User: The target is a DUF952 domain-containing protein from Actinomycetes.

Target sequence: MRRKPRRRPTPTLSILMEPIFHIADRAAWRAAAASGLYAQSTRDQTLEEVGFIHCSYRHQLLDVAKNFYADVTTPLVLLTIAPELLDAPLVPEPPTEGAQPFPHIYGALNIGAVLTATPFVKDENGQFIFNE

Starting nanobody sequence: QVQLQESGGGLVQAGGSLRLSCAASGRSFEYYKMGWFRQAPGKEREFVAAINRLGTVTNYADSVKGRFTISRDNAKNTVYLQMNSLKPEDTAVYYCAAERYYYYGVSEEYWGQGTQVTVSS

Folding the sequences together gives this model.
């Protein structure tokens, strides 16, 4: 019988969940990386104001960017988040009855759950770029 | 649809305590973020406290931090506001609210009728 290590095990491909995504203000992300916790939701709304951090599944990301971030001129980063590494509850919730659910993090985002933080930029036509 | 009814208001001396309750009926209470707001005569309604659906995140106005505590009991469909160290400036009608978010804004919003809190000096 194999004993589990005291550290969290590195996930294998067989137990990995699909990542979820969050569009963050670069300055807010840099501050959170220094402090250890990220506590923003959509754009300038805080976790405290909203009660959760709004995230997207892969297929939802570009529509969210287009619908809610098109007019943002400050630098953005895309956070790729491993759901299995979250300390706070993850709750998929639809915006209205019958709509597709969006992943909501019901607490602060622990930095250890963030796999990558990459610049989230527009192309020459003003369309956000997402190549994976 | 959610109907909200506040109770527990009244007259109290400065330094005293009151506990407000807000009973919800109708659709499932557990799906809503709950909050308390207040409005003093001649002033705009102001935010007091909020608690998310799961009770994992609370938020307070600076003027009440450390004195007021919001809590919820989803089994009883009730949200509470414990108000300690009350001051005359806490005098207002207190309103319970239920909200549900849609991406960037509120998709559903319900309000109670209010309960009067009066703090005498």
């Amino acid at each position: 019988m194999r004993r589990k290590p005291r550290r969290r095990p590195t996930p294998t491909l067989s137990i990995l969940m699909e990542p979820i995504f969050h569009i963050a203000d670069r300055a807010a992300w840099r501050a959170a990386a220094a402090s250890g916790l990220y506590a923003q939701s959509t754009r300038d709304q805080t976790l405290e104001e909203v009660g959760f951090i709004h995230c997207s599944y892969r297929h939802q990301l570009l529509d969210v960017a287009k619908n809610f971030y098109a007019d943002v001129t400050t630098p953005l980063v895309l956070l790729t988040i491993a759901p299995e590494l979250l300390d706070a509850p993850l709750v998929p919730e639809p915006p209205t009855e019958g709509a597709q659910p969006f992943p909501h993090i019901y607490g602060a985002l622990n930095i250890g759950a963030v796999l990558t933080a990459t610049p989230f930029v527009k192309d020459e036509n003003g369309q956000f770029i997402f190549n994976e | 649809q959610v109907q909200l009814q506040e109770s527990g208001g009244g007259l109290v001396q400065a330094g005293g305590s009151l506990r407000l309750s807000c009973a919800a009926s109708g659709r499932s209470f557990e799906y809503y973020k709950m909050g308390w707001f207040r409005q003093a005569p001649g002033k705009e309604r102001e935010f007091v406290a909020a608690i998310n659906r799961l009770g994992t995140v609370t938020n307070y106005a600076d003027s009440v931090k450390g004195r007021f505590t919001i809590s919820r009991d989803n089994a009883k469909n009730t949200v509470y506001l414990q108000m300690n160290s009350l001051k005359p400036e806490d005098t207002a009608v207190y309103y319970c609210a239920a909200e549900r978010y849609y991406y960037y804004g509120v998709s559903e919003e319900y309000w109670g009728q209010g309960t009067q809190v009066t703090v005498s000096s």

All structures and binding changes here are computational predictions, not measurements.

The first candidate carries K33R in the nanobody's CDR1, with E99R and Y102P in CDR3. What happens?

Expert: K33 hydrogen-bonds to the backbone of target E49, Y102 rests against target P95, and E99 has no stable partner. Together the mutations are expected to reduce affinity greatly. No reliable bound arrangement emerges; proline may distort CDR3, but its effect cannot be separated from the arginines'.

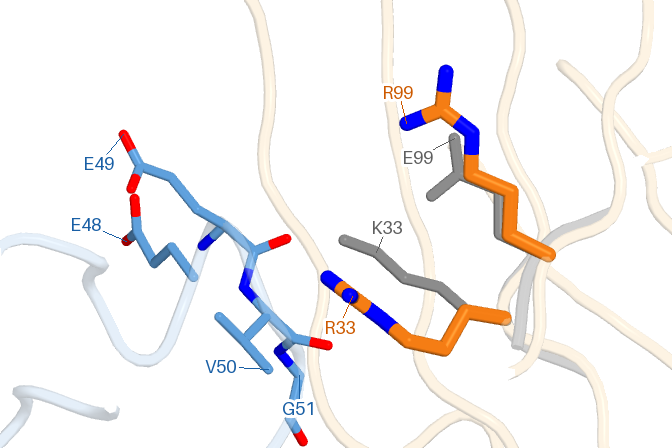
K33R and E99R overlaid on the earlier pose, with old side chains gray, new ones orange, and target E48, E49, V50 and G51 blue. The close-ups each come from a single predicted structure, whose polar contacts are dashed; the discussion ignores those that don't recur across predictions.

User: What about R53G in CDR2, with Y101M and Y104F in CDR3?

Expert: R53 forms a salt bridge with target E93 and touches target Y106. Y101 lies against target V50 and F52, and Y104 against target T42, R43, Q45 and F68. A large drop in affinity is expected, and the nanobody cannot be placed confidently. Losing the charge pair, an aromatic ring or a hydroxyl could each contribute.

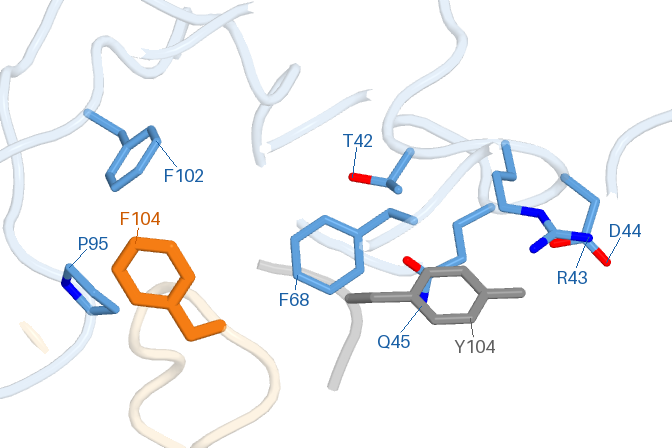
Y104F overlaid on the earlier pose, near target T42, R43, Q45 and F68.

User: How do R27S in CDR1, R53K and Y103T fare?

Expert: R27 has no lasting contact, R53 pairs with target E93, and Y103 in CDR3 sits among target H54, F68 and F102. This candidate is expected to reduce affinity. K53 keeps the salt bridge, but T103 touches target P95 instead, while Y104 shifts from target R43 and Q45 toward H54 and V64. Threonine is probably too small for that aromatic pocket.

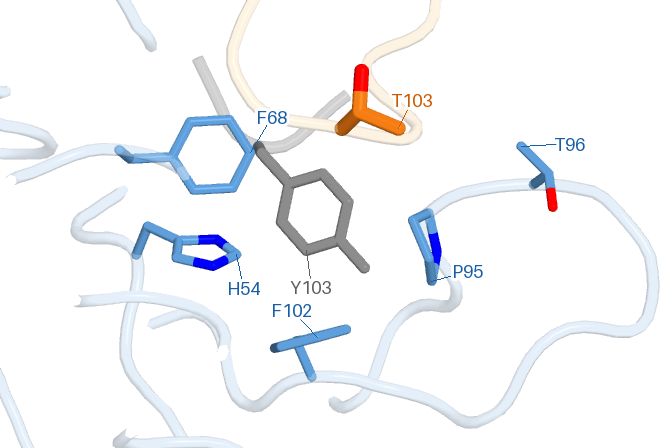
Y103T with target H54, F68, P95 and F102.

User: And L54Y alone, in CDR2?

Expert: L54 nestles against target P89 and Y106. Tyrosine here is expected to reduce affinity sharply. There is no dependable pose to inspect, but its larger, rigid ring may not fit where leucine does.

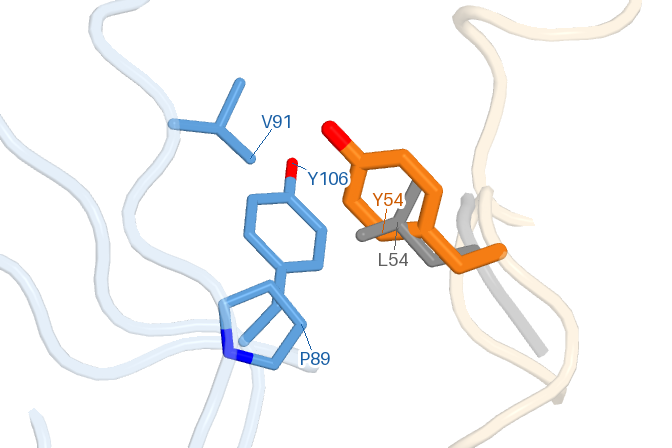
L54Y overlaid on the earlier pose, beside target P89, V91 and Y106.

User: What do Y101F and Y102W do together?

Expert: Y101 contacts target V50 and F52, and Y102 contacts target P95. Affinity is expected to stay about the same, so the starting design remains the running best. F101 keeps target V50 but loses F52, W102 stays on target P95, and binder V57 loses target E48. Other aromatic rings appear acceptable here, with neither hydroxyl essential.

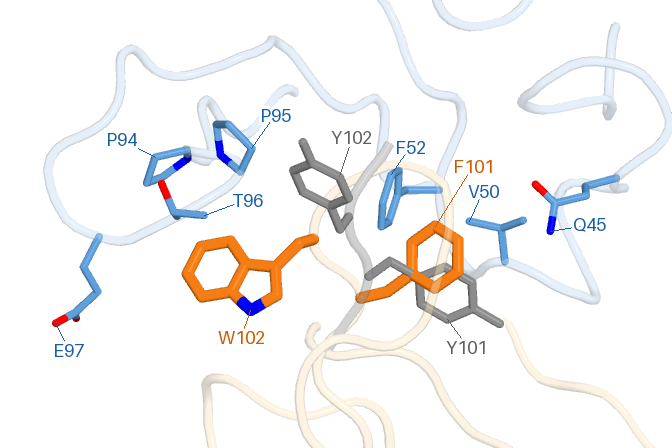
Y101F and Y102W with target V50, F52, P94 and P95.

User: Suppose the only mutation is Y102M.

Expert: That replaces the ring lying on target P95. Predicted affinity falls steeply, with no convincing complex. Aromatic faces stack well on proline, which may explain why tryptophan is tolerated and flexible methionine is not.

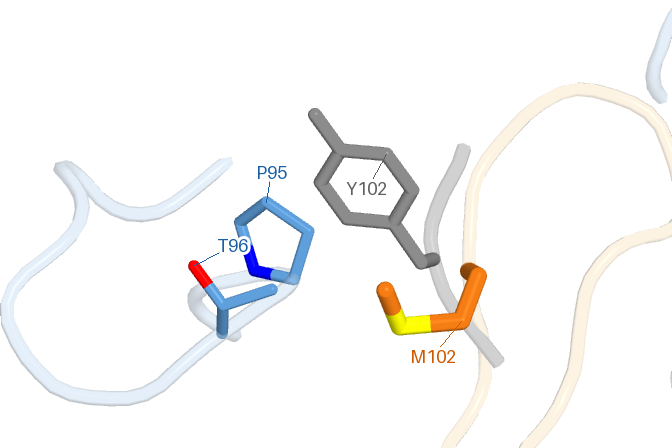
Y102M beside target P95 and T96.

User: What follows from Y101H with Y104E?

Expert: Y101 covers target V50 and F52, while Y104 spans target T42, R43, Q45 and F68. The pair is expected to reduce affinity greatly, leaving the pose uncertain. More polar side chains may suit these partly hydrophobic patches poorly, and glutamate brings negative charge to an already acidic stretch of the target.

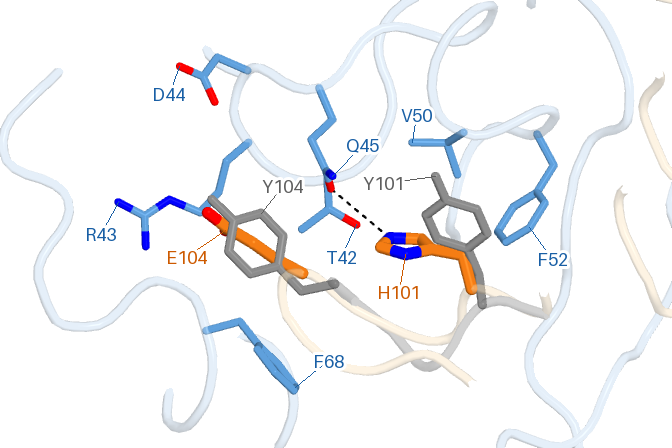
Y101H and Y104E with target T42, R43, D44, V50, F52 and F68.

User: How about K33R and E99R, leaving Y102 in place?

Expert: K33 bonds to the backbone of target E49, and E99 has no regular contact. Much lower affinity is again expected, without a trustworthy pose. The first candidate's loss therefore does not require proline. The added positive charge might disturb the binder's loops, though the contacts offer no explanation.

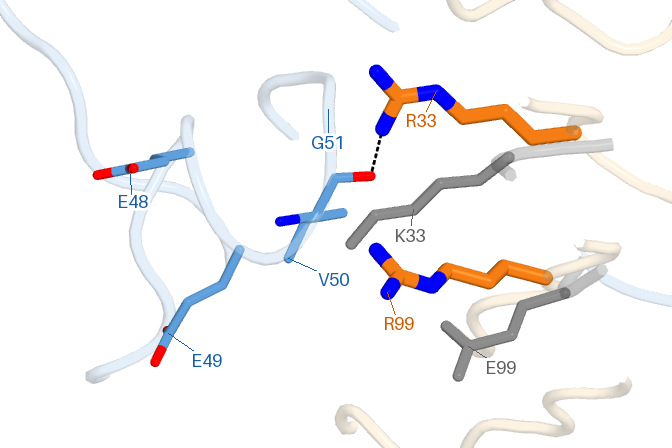
K33R and E99R near target E48, E49, V50 and G51.

User: And K33R with Y102W and Y103M?

Expert: K33 holds the backbone of target E49, Y102 meets target P95, and Y103 contacts target H54, F68 and F102. This combination is expected to enhance affinity and becomes the running best.

R33 bonds to the backbones of target E48 and E49 and touches V50. W102 adds target F102, and M103 keeps the pocket contacts while reaching target V64, although binder V57 loses target E48. Arginine's extra hydrogen-bond donors, tryptophan's broader face and methionine's adaptable shape could all help; none is isolated.

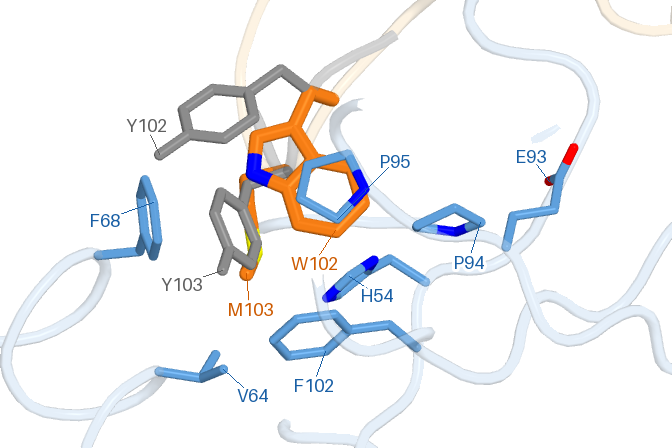
Y102W and Y103M with target H54, V64, F68, P95 and F102.

User: On that background, what do G55S in CDR2 and E99R do?

Expert: Neither G55 nor E99 consistently touches the target. Predicted affinity rises, and both mutations carry forward. The new residues also lack stable contacts, but binder Y104 gains target D44, suggesting an indirect effect on loop shape. R33 and R99 now coexist, so their earlier cost seems to depend on the surrounding sequence.

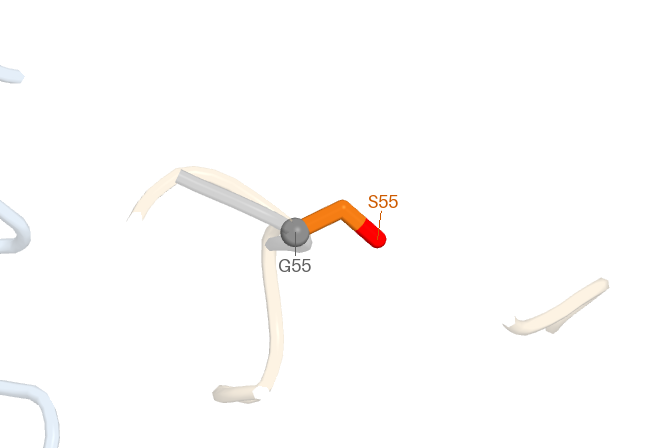
G55S, with no target residue close enough to be drawn.

User: What about T58I in CDR2?

Expert: T58 only grazes target E48. The mutation is expected to enhance affinity and joins the running best. I58 has no persistent target contact, yet binder R100 gains a hydrogen bond to the backbone of target P95, and binder Y101 reaches target E49. Isoleucine may stabilize its own strand, but how that would affect CDR3 is unclear.

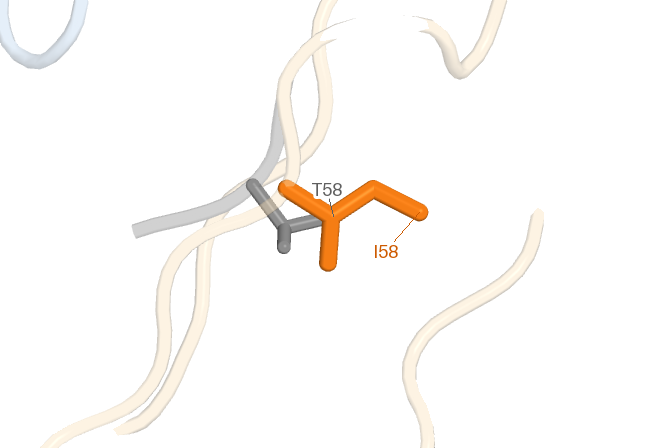
T58I, with no target residue near enough to show.

User: How does a candidate with T56K and N59V in CDR2 and R100T in CDR3 compare?

Expert: T56 touches target P89 and bonds to the backbone of target Y106. N59 hydrogen-bonds to target E48, and R100 to the backbones of target P94 and P95. Expected affinity is far below that of the running best. K56 merely brushes its partners, V59 touches E48 without bonding, T100 disengages, and binder Y104 loses its packing against target D44. The lost hydrogen bonds are a likely cause.

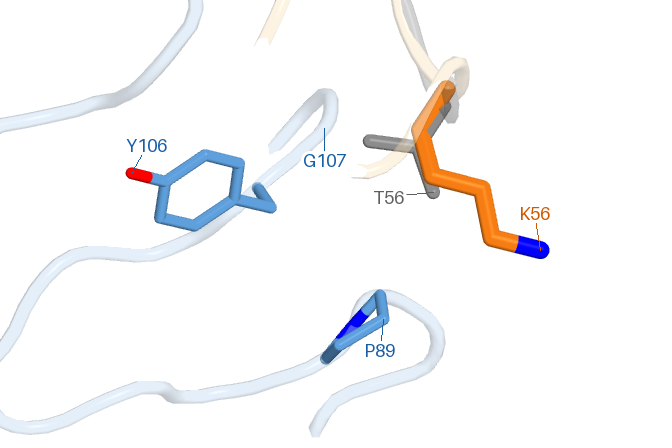
T56K beside target P89, Y106 and G107.

User: What happens with R100F and M103W?

Expert: R100 bonds to the backbones of target P94 and P95. M103 sits against target H54, F68 and F102, and its backbone bonds to target T42. These mutations are expected to reduce affinity. F100 finds target F52 and W103 occupies the pocket, but those hydrogen bonds disappear, as does packing of binder R53 on target E93 and binder Y104 on target D44. A new bond from binder Y101's backbone to target H54 apparently cannot compensate.

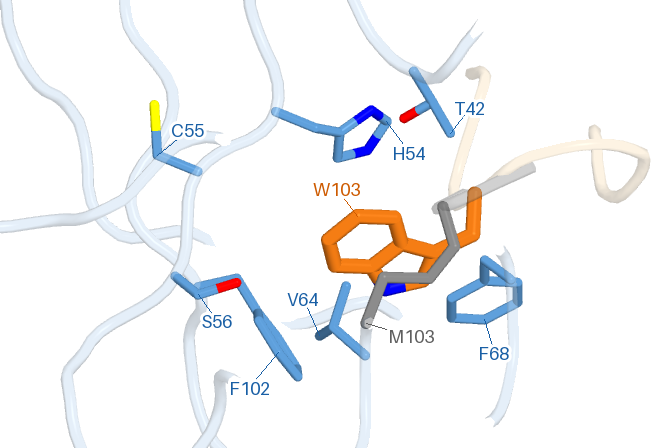
M103W among target T42, H54, V64, F68 and F102.

User: And N52D with R53N, both in CDR2?

Expert: N52 bonds to the backbone of target G51, R53 forms the salt bridge with target E93, and both touch target Y106. A large loss of affinity is predicted. D52 keeps only Y106, while N53 hydrogen-bonds to E93 and Y106. Aspartate lacks asparagine's donor group, and neutral N53 cannot pair charges, which probably outweighs new contacts of binder L54 with target V91 and binder V57 with target G51.

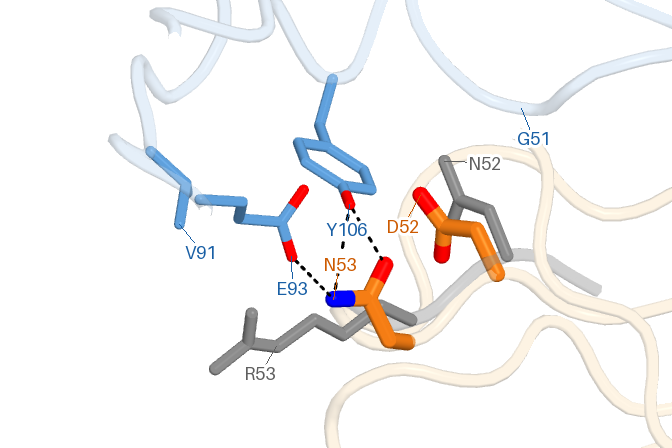
N52D and R53N with target G51, V91, E93 and Y106.

User: What about N52R, R53Y and Y104F?

Expert: N52 engages target G51 and Y106, and R53 target E93 and Y106. Y104 lies along target T42 to Q45 and F68, hydrogen-bonding to D44. The set is expected to reduce affinity severely, and no credible pose emerges. Crowding at position 52, the missing salt bridge and the missing hydroxyl are all plausible causes.

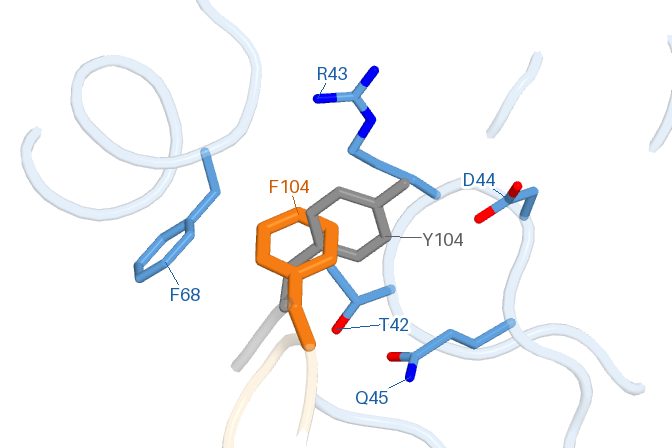
Y104F with target T42, R43, D44, Q45 and F68.

User: Which design is best overall, and what does this target want?

Expert: The best carries K33R, G55S, T58I, E99R, Y102W and Y103M, which together are expected to enhance affinity greatly over the start.

Its sequence: QVQLQESGGGLVQAGGSLRLSCAASGRSFEYYRMGWFRQAPGKEREFVAAINRLSTVINYADSVKGRFTISRDNAKNTVYLQMNSLKPEDTAVYYCAARRYWMYGVSEEYWGQGTQVTVSS

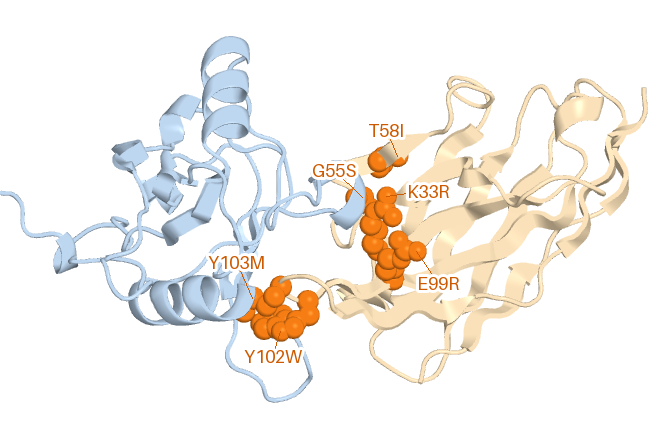
The final complex, with the target pale blue, the binder pale orange and the mutated side chains as orange spheres.

In CDR3, the predictions favor aromatic residues at 101 and 102, against target V50 and P95, and a sizeable hydrophobic side chain such as methionine at 103, among target H54, F68 and F102. They also favor keeping R100 for the target backbone at P94 and P95, and Y104 along target T42 to Q45.

Elsewhere, they favor hydrogen-bond donors at binder positions 33, 52, 56 and 59, facing target E49, G51, Y106 and E48 respectively, a positive charge at 53 for target E93, and leucine at 54 against target P89 and Y106. Isoleucine at 58 appears to help indirectly.

The clearest things to avoid are tyrosine at 54 and methionine at 102, each tested alone. Evidence from combined mutations also argues against shrinking 103, making 104 acidic, or trading away hydrogen bonds and the salt bridge. Arginines at both 33 and 99 are favored only alongside other mutations, so that pair needs judging in its full sequence.